Replacements in a minibinder for a Pseudomonas DUF3077 protein

The target is a DUF3077 domain-containing protein from Pseudomonas.

Target sequence: MSIPSLGDLIVSVDHLFPAKSSELKLTIDQVKQLERIKQASGETVNVLTSGIEAIGEMMGLSEQGEMSAECVTGIGWLLKDLAGLARRLHGERYAADYKLENMSSAPQNGTSVNRGASDGGAQ

Starting binder sequence: SERRRALRRFYNELAQLERYIERLLRRIRGLSPRDVRAARRFLRFSKKFRRIIRRYLRGEITAEEFQEAFRRLQDEFA

Computed backbone of the complex, before any changes:
């Protein structure tokens, strides 16, 4: 299995920021790095999924006979691999969001993480 | 290796799909502007991603260099 098992070819948040929950403070640079990873992973998922949606629309509008058996098979393997990539990147976005929520410095009132809850993330 | 074989298949799948998308973009006239933009954005991403994959498969870059190149690709589309 293929794309979800890319291992070290794609940045792993859990490897960059091991799950030692007792290590609670992120530096300003680490917060920025995690925010960038979260944003970039999320946007890449958007590129993949919206591209797949557009491809599906084009295929639905295309005339019969445009798709050879070879083309259908290739699209099948591609859908599997793109879904796997999107799932891996969604996982990296989630992991970055978790670290930001649970490992950031406390904000001004000292009761929550420095960045507060991420937009769209759990609180 | 199994990883290299999977990447070669993925590279070929992306290349085939790009040719298909490019053909359909020239022929189909009912697509919304949003779908055209999404398809073209996917094409740009796919072509650059294939370049990274090819360099890795040719041994021109290491796994670490692949990781950095893919990160820069993601940042470009962020």
């Amino acid at each position: 299995m293929s794309i979800p098992s890319l291992g070290d070819l794609i940045v792993s948040v859990d490897h960059l920021f091991p799950a030692k929950s007792s290590e609670l403070k992120l530096t300003i640079d680490q917060v920025k790095q995690l925010e960038r990873i979260k944003q970039a992973s999320g946007e890449t998922v958007n590129v993949l999924t919206s591209g797949i949606e557009a491809i599906g629309e084009m295929m639905g509008l295309s005339e019969q006979g445009e798709m050879s058996a070879e083309c259908v098979t290739g699209i099948g393997w591609l859908l599997k691999d793109l879904a796997g990539l999107a799932r891996r990147l969604h996982g990296e976005r989630y992991a970055a969001d978790y670290k930001l929520e649970n490992m950031s410095s406390a904000p001004q009132n000292g009761t929550s993480v420095n960045r507060g809850a991420s937009d769209g993330g759990a609180q | 290796s199994e990883r290299r074989r999977a990447l070669r298949r993925f590279y070929n799948e992306l290349a085939q799909l790009e040719r298909y998308i490019e053909r359909l973009l020239r022929r189909i006239r009912g697509l919304s502007p949003r779908d055209v933009r999404a398809a073209r954005r996917f094409l740009r991403f796919s072509k650059k991603f294939r370049r990274i994959i090819r360099r890795y498969l040719r041994g021109e870059i290491t796994a670490e260099e692949f990781q950095e190149a893919f990160r820069r690709l993601q940042d470009e589309f962020a």

All structures and binding effects described here are computed predictions, not experimental measurements.

The first design changes the starting binder, which serves as the baseline, by E to Q at position 2, R to L at position 3 and A to D at position 63. Predicted affinity is essentially unchanged. In the binder's first helix, L3 gives up the arginine's salt bridge to target D8 but keeps target L9, and both Q2 and L3 reach target P4. D63, in the third helix, finds no lasting partner. The baseline stays.

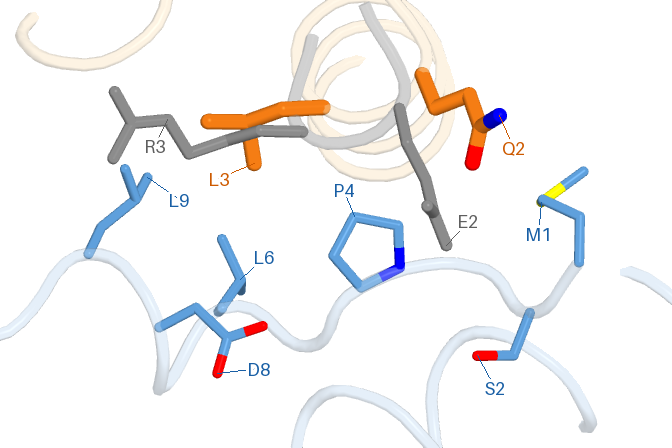
R to L at position 3 and E to Q at position 2 near target P4, D8 and L9, with old side chains gray, new ones orange and target residues blue. In every panel, a dashed line is a polar contact in that particular model; the discussion ignores those that don't recur across predictions.

Next come R to Y at position 3, R to I at position 27 and F to L at position 49. The combination is computed to be strongly unfavorable, and no reliable binding pose emerges. The arginines had paired with target D8 and E66, and the phenylalanine, in the second helix, had rested on target L85. Both charges and an aromatic ring go at once, so no single replacement can be blamed.

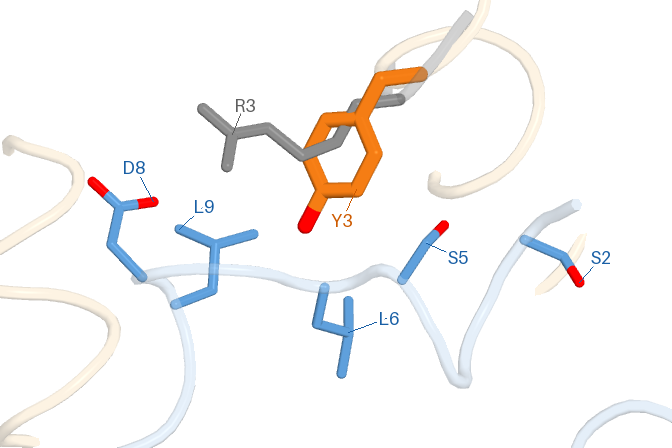
R to Y at position 3, overlaid on the baseline pose, near target L6, D8 and L9.

With E to L at position 2, F to W at position 45 and F to I at position 77, the design comes out level in the prediction. Binder W45 keeps target V47 and L48 and trades T44 for L82 and L85. Binder I77 shifts from target V47 to E43, and L2 settles against target M1. The nonpolar face apparently accommodates a larger ring, but nothing is carried forward.

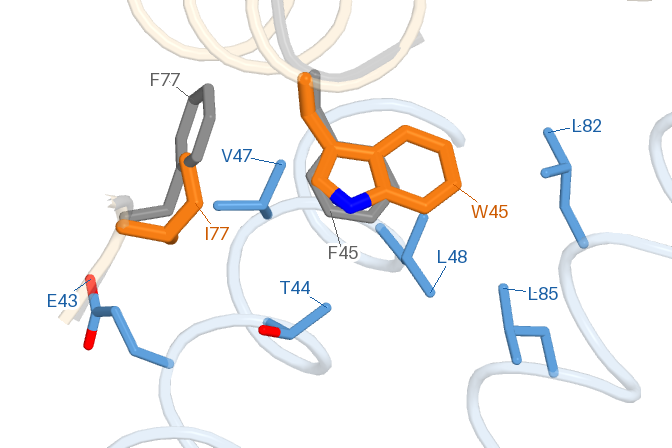
F to W at position 45 and F to I at position 77 near target E43, V47, L48, L82 and L85.

Pairing F to A at position 45 with F to I at position 66 is predicted to diminish binding sharply. The model cannot place this binder with confidence. Binder F45 had covered target T44, V47 and L48, and binder F66 had touched target L9. Alanine probably leaves a gap where either aromatic ring fit, though the replacement at 66 may also contribute.

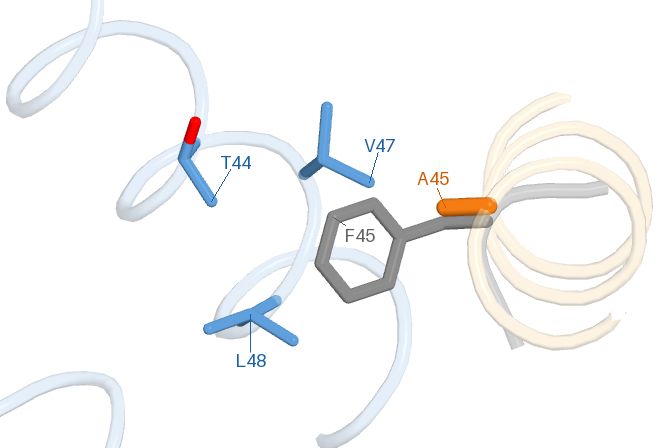
F to A at position 45 near target T44, V47 and L48.

A single replacement, A to K at position 38, is computed to be neutral. Like alanine, the lysine lies against target S50 from the binder's second helix. Elsewhere the salt bridge from binder R27 to target E66 drops out, which suggests it is dispensable. The baseline is retained.

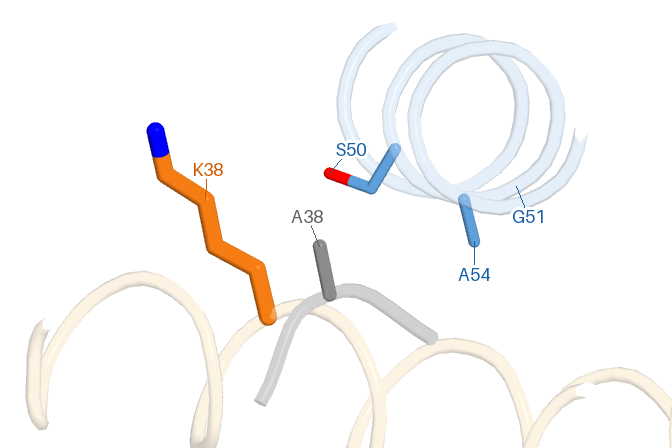
A to K at position 38 near target S50, G51 and A54.

For F to Y at position 70, predicted affinity decreases steeply. The phenylalanine, in the binder's third helix, had nestled against target I10 and L89, whereas the tyrosine design has no dependable pose. Only a hydroxyl has been added, so the likely explanation is that this nonpolar site lacks the room or the hydrogen-bond partner it needs.

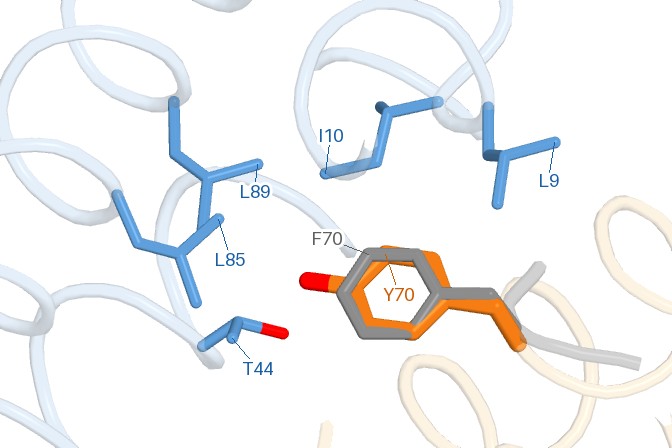
F to Y at position 70 among target L9, I10, T44, L85 and L89.

The following design combines Q to L at position 16, Q to L at position 67 and R to Y at position 71. It comes out far behind in the prediction, with its placement uncertain. Binder Q16 had only grazed the target, and R71 had leaned on target V11. Binder Q67 had hydrogen-bonded to the backbone of target D8 while touching L9, I10 and V11. Leucine cannot make that bond, a plausible but unisolated cause.

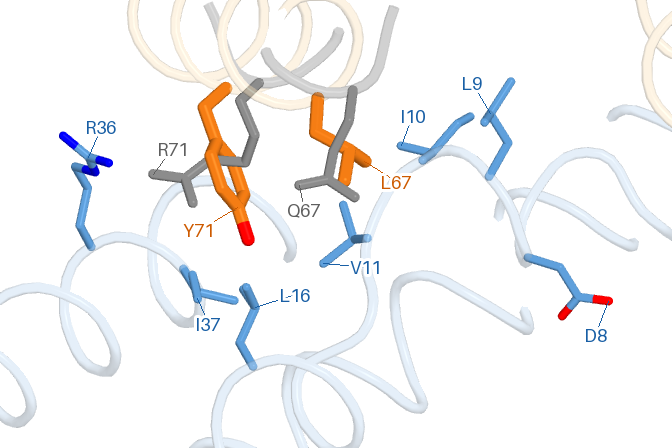
Q to L at position 67 and R to Y at position 71 near target D8, L9, I10 and V11.

Taken together, F to Y at position 42, R to K at position 71 and D to E at position 75 are predicted to diminish binding greatly. No trustworthy pose is found. Binder F42 had sat among target L48, G51, I55 and L82, R71 against target V11, and D75 in a salt bridge with target R36. Both charges are preserved, so suspicion falls on the hydroxyl entering a nonpolar patch, although altered reach at 71 or 75 could matter too.

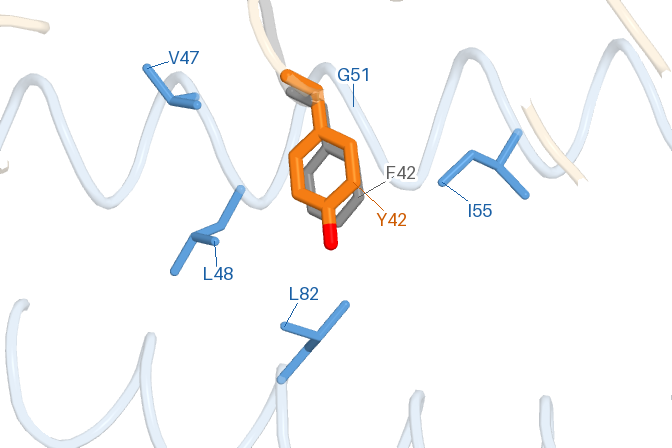
F to Y at position 42, overlaid on the baseline pose, near target L48, G51, I55 and L82.

Predicted affinity decreases with E to K at position 13, A to I at position 63 and R to Y at position 71. Binder E13 had lain on target W77 and L78, close to the like charge of D81. K13 forms a salt bridge with D81 but leaves W77. Binder I63 makes no persistent contact, and Y71 moves from target V11 to I37. Binder Y20 and F45 also lose some packing. The new salt bridge does not secure a gain, and the baseline stands.

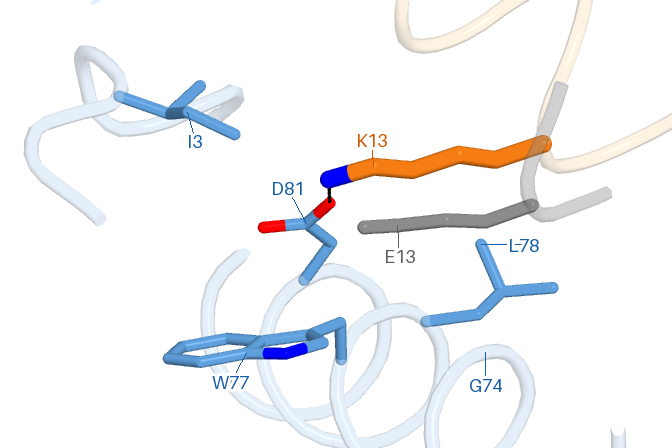
E to K at position 13 near target W77, L78 and D81.

Another design carries R to H at position 3 and I to Y at position 21. It is computed to be highly unfavorable and lacks a credible pose. Binder R3 had contacted target D8 and L9, and I21 had fitted against target I55 and M58. Since the D8 salt bridge was lost earlier without a net cost, a bulky tyrosine at 21 is the likelier problem, though neither replacement is tested alone.

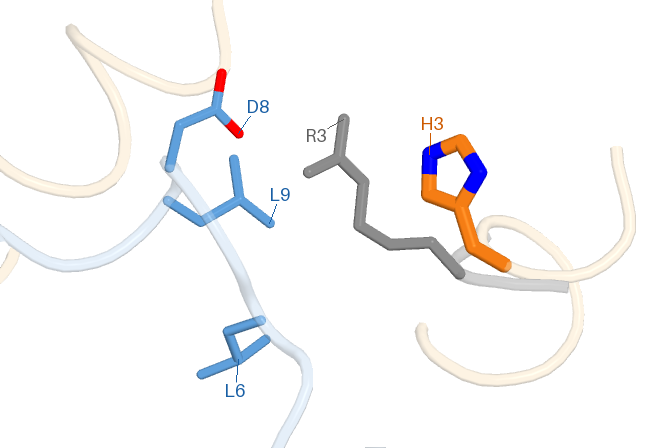
R to H at position 3, overlaid on the baseline pose, near target L6, D8 and L9.

On its own, A to V at position 38 comes out far behind in the prediction. Valine keeps target S50 and adds A54, but binder F10 and L14 lose target L78, and binder D75 packs less against target R36. Lysine was tolerated here, so size alone is a poor explanation. Branching next to the backbone may wedge the helices apart where a flexible chain can bend away.

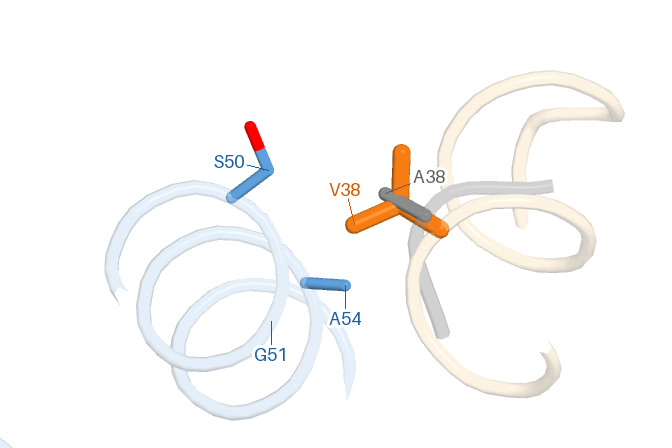
A to V at position 38 near target S50, G51 and A54.

When R to K at position 27 accompanies Y to N at position 56, predicted affinity decreases drastically. The binder no longer has a well-defined pose. R27 had paired with target E66, and Y56, in the second helix, had touched target L9. Each contact has lapsed before without a net penalty, so the contacts do not explain this result.

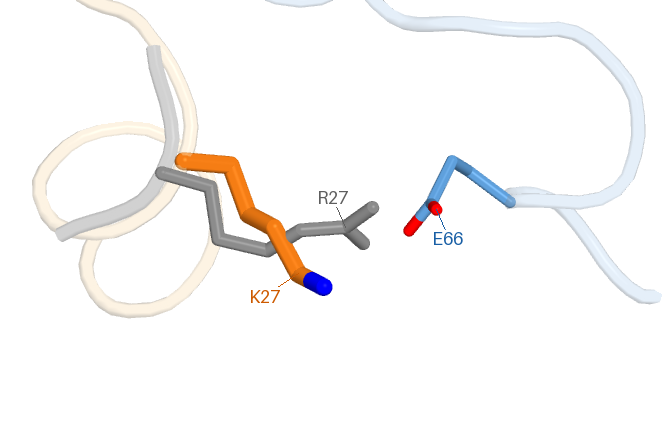
R to K at position 27, overlaid on the baseline pose, near target E66.

The lone replacement E to R at position 13 is predicted to boost binding. Arginine keeps target W77 and L78, adds G74 and removes the negative charge beside target D81, without forming a salt bridge. Elsewhere, binder Q74 gains a hydrogen bond to target T44. Relief of repulsion plus retained packing probably explains the gain. The earlier lysine also removed the repulsion, but it lost W77 and came with other replacements. This design becomes the baseline.

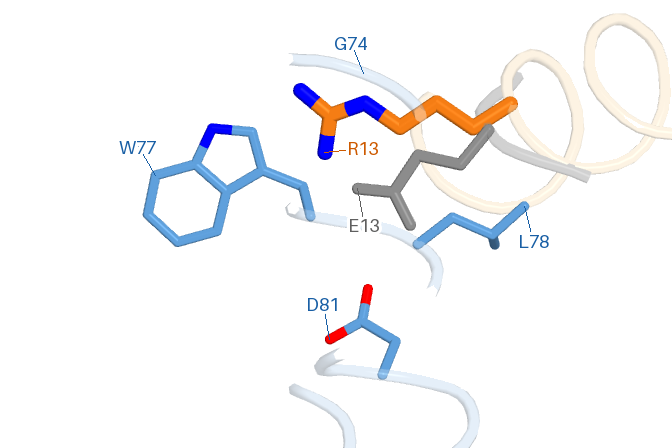
E to R at position 13 near target G74, W77, L78 and D81.

Adding R to Y at position 27 and Q to W at position 74 is computed to be very unfavorable. No convincing pose remains. Binder R27 had its salt bridge to target E66, while Q74 had touched target A40 and hydrogen-bonded to T44. Tryptophan may be too large for that spot between helices, but its effect cannot be separated from the tyrosine's.

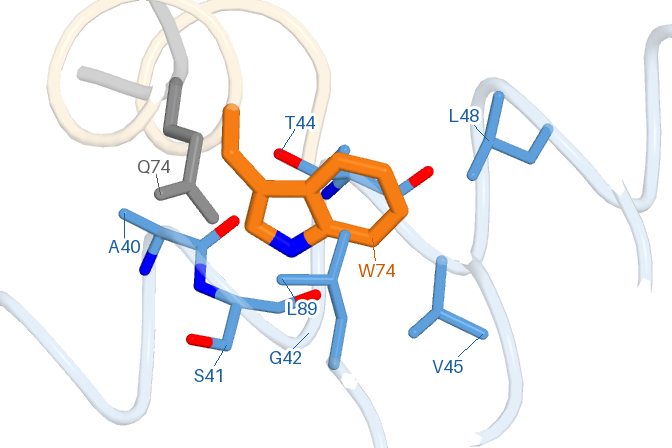
Q to W at position 74, overlaid on the baseline pose, near target A40, S41 and T44.

With I to M at position 21 and A to F at position 63, predicted affinity increases. Flexible, nonpolar M21 keeps the isoleucine's partners, target I55 and M58. Binder F63 lies on target D8 and L9, where alanine barely reached and neither aspartate nor isoleucine held a contact. Binder Y20 gains a hydrogen bond to target S62, while R3 and Y56 lose their hold on the target's D8–L9 stretch. The new ring may take over there, though credit belongs to the pair. Both replacements join the baseline.

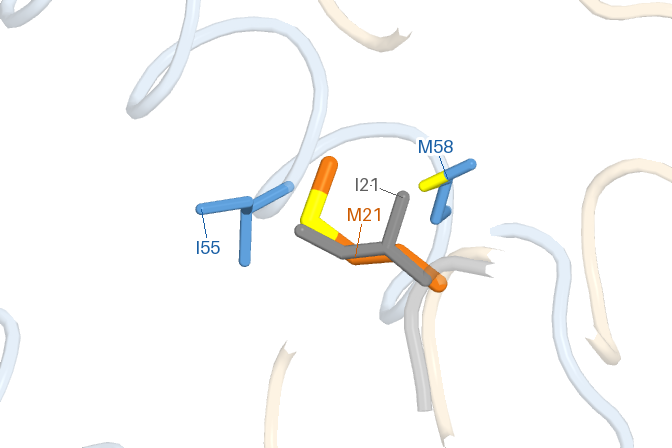
I to M at position 21 near target I55 and M58.

The replacement F to V at position 10 leaves predicted affinity about the same. In the binder's first helix, phenylalanine had touched target L6, L78, D81 and L82, and valine keeps only L6. The ring evidently contributes less than its contacts suggest. The baseline keeps F10.

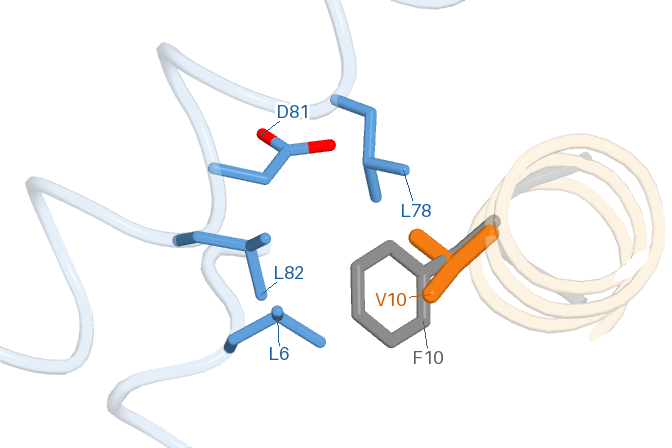
F to V at position 10 near target L6, L78, D81 and L82.

A design with L to Q at position 7 and R to M at position 34 comes out neither ahead nor behind in the prediction. Binder position 7 only skims the target with either residue. Binder M34 gives up a salt bridge to target E53 and gains no stable contact. Both sites appear peripheral, and neither replacement is kept.

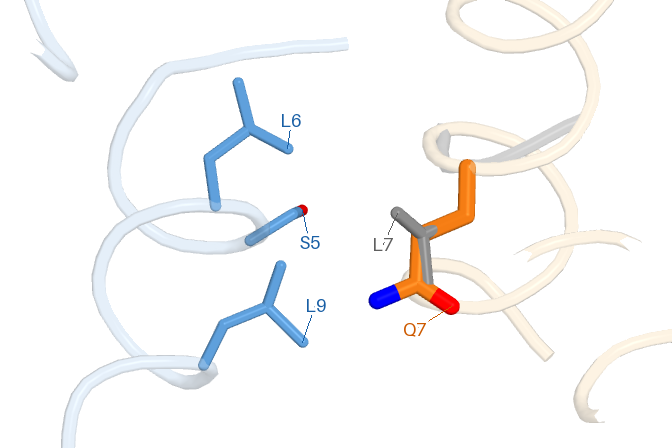
L to Q at position 7 near target S5, L6 and L9.

Combining R to F at position 13, F to Y at position 49 and D to E at position 75 is predicted to diminish binding severely, and the pose becomes unreliable. Binder R13 had rested on target W77 and L78, F49 on target L9 and L85, and D75 on target R36. Losing the favorable arginine and putting a hydroxyl among leucines could both hurt, but their shares are unresolved.

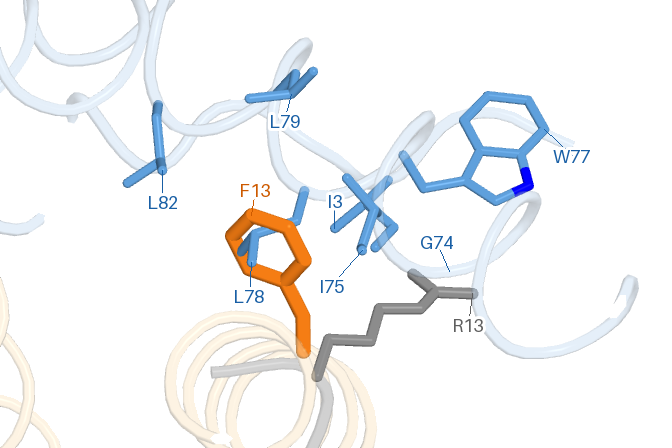
R to F at position 13, overlaid on the baseline pose, near target G74, W77 and L78.

The set of A to M at position 6, F to V at position 10 and L to M at position 24 comes out ahead in the prediction. Binder M6 extends from target P4 to S5, and V10 again keeps only target L6. Binder M24 stays on target M58 but leaves E66, whose backbone now accepts a hydrogen bond from binder R23. Valine alone was neutral, so the gain presumably involves one or both methionines, perhaps in concert with it. All three enter the baseline.

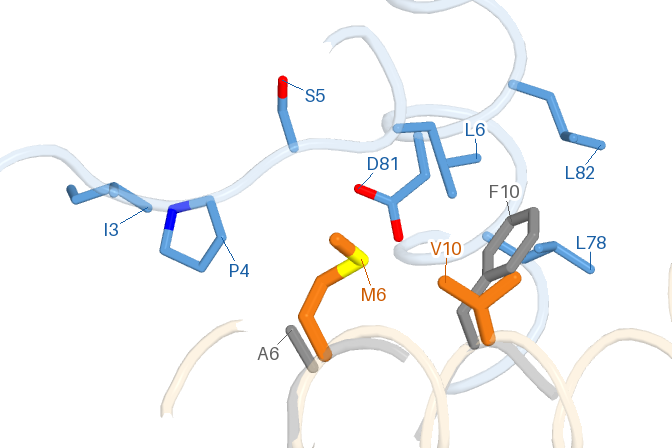
F to V at position 10 and A to M at position 6 near target P4, S5, L6 and L78.

This is the best design overall. It carries M6, V10, R13, M21, M24 and F63, and comes out far ahead of the starting binder in the prediction, with a confidently modelled interface.

Final binder sequence: SERRRMLRRVYNRLAQLERYMERMLRRIRGLSPRDVRAARRFLRFSKKFRRIIRRYLRGEITFEEFQEAFRRLQDEFA

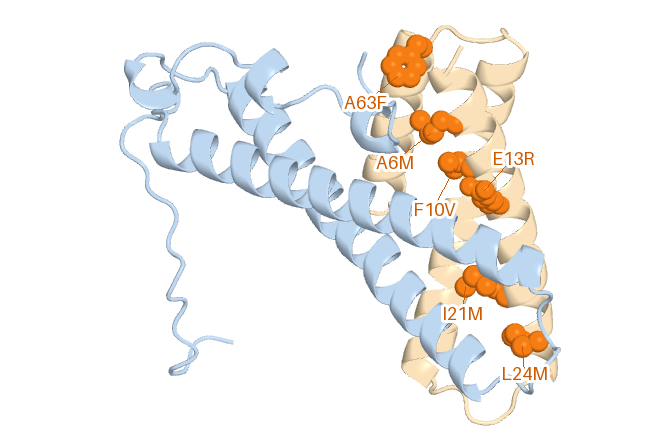
The final complex, with the target pale blue, the binder pale orange and side chains that differ from the start as orange spheres.

Against this target, the predictions favor a largely nonpolar interface spread over all three binder helices. Binder L14, L17, Y20, M21, M24, L25, I28 and L31 cover the surface around target I55, M58, M59, L61 and L78. Aromatic residues at binder positions 42, 45 and 70 meet target V47, I55, L82, I10 and L85, with either F or W accepted at 45. Phenylalanines at 49, 63 and 66 gather around target L9. The best-supported single gain is arginine at 13, lying along target W77 and L78 in place of an acid near D81. The favored design also retains binder Q67, which bonds to the backbone of target D8, Q74 beside target T44, and D75 paired with target R36.

The predictions argue most directly against tyrosine at binder position 70 and valine at 38, where alanine or lysine fits. Evidence from combined replacements also cautions against tyrosine at 21, 42 or 49, alanine at 45, leucine at 67 and tryptophan at 74. Binder positions 2, 7, 10 and 34 appear more forgiving, and salt bridges at the rim seem to matter less than a close fit on the nonpolar face.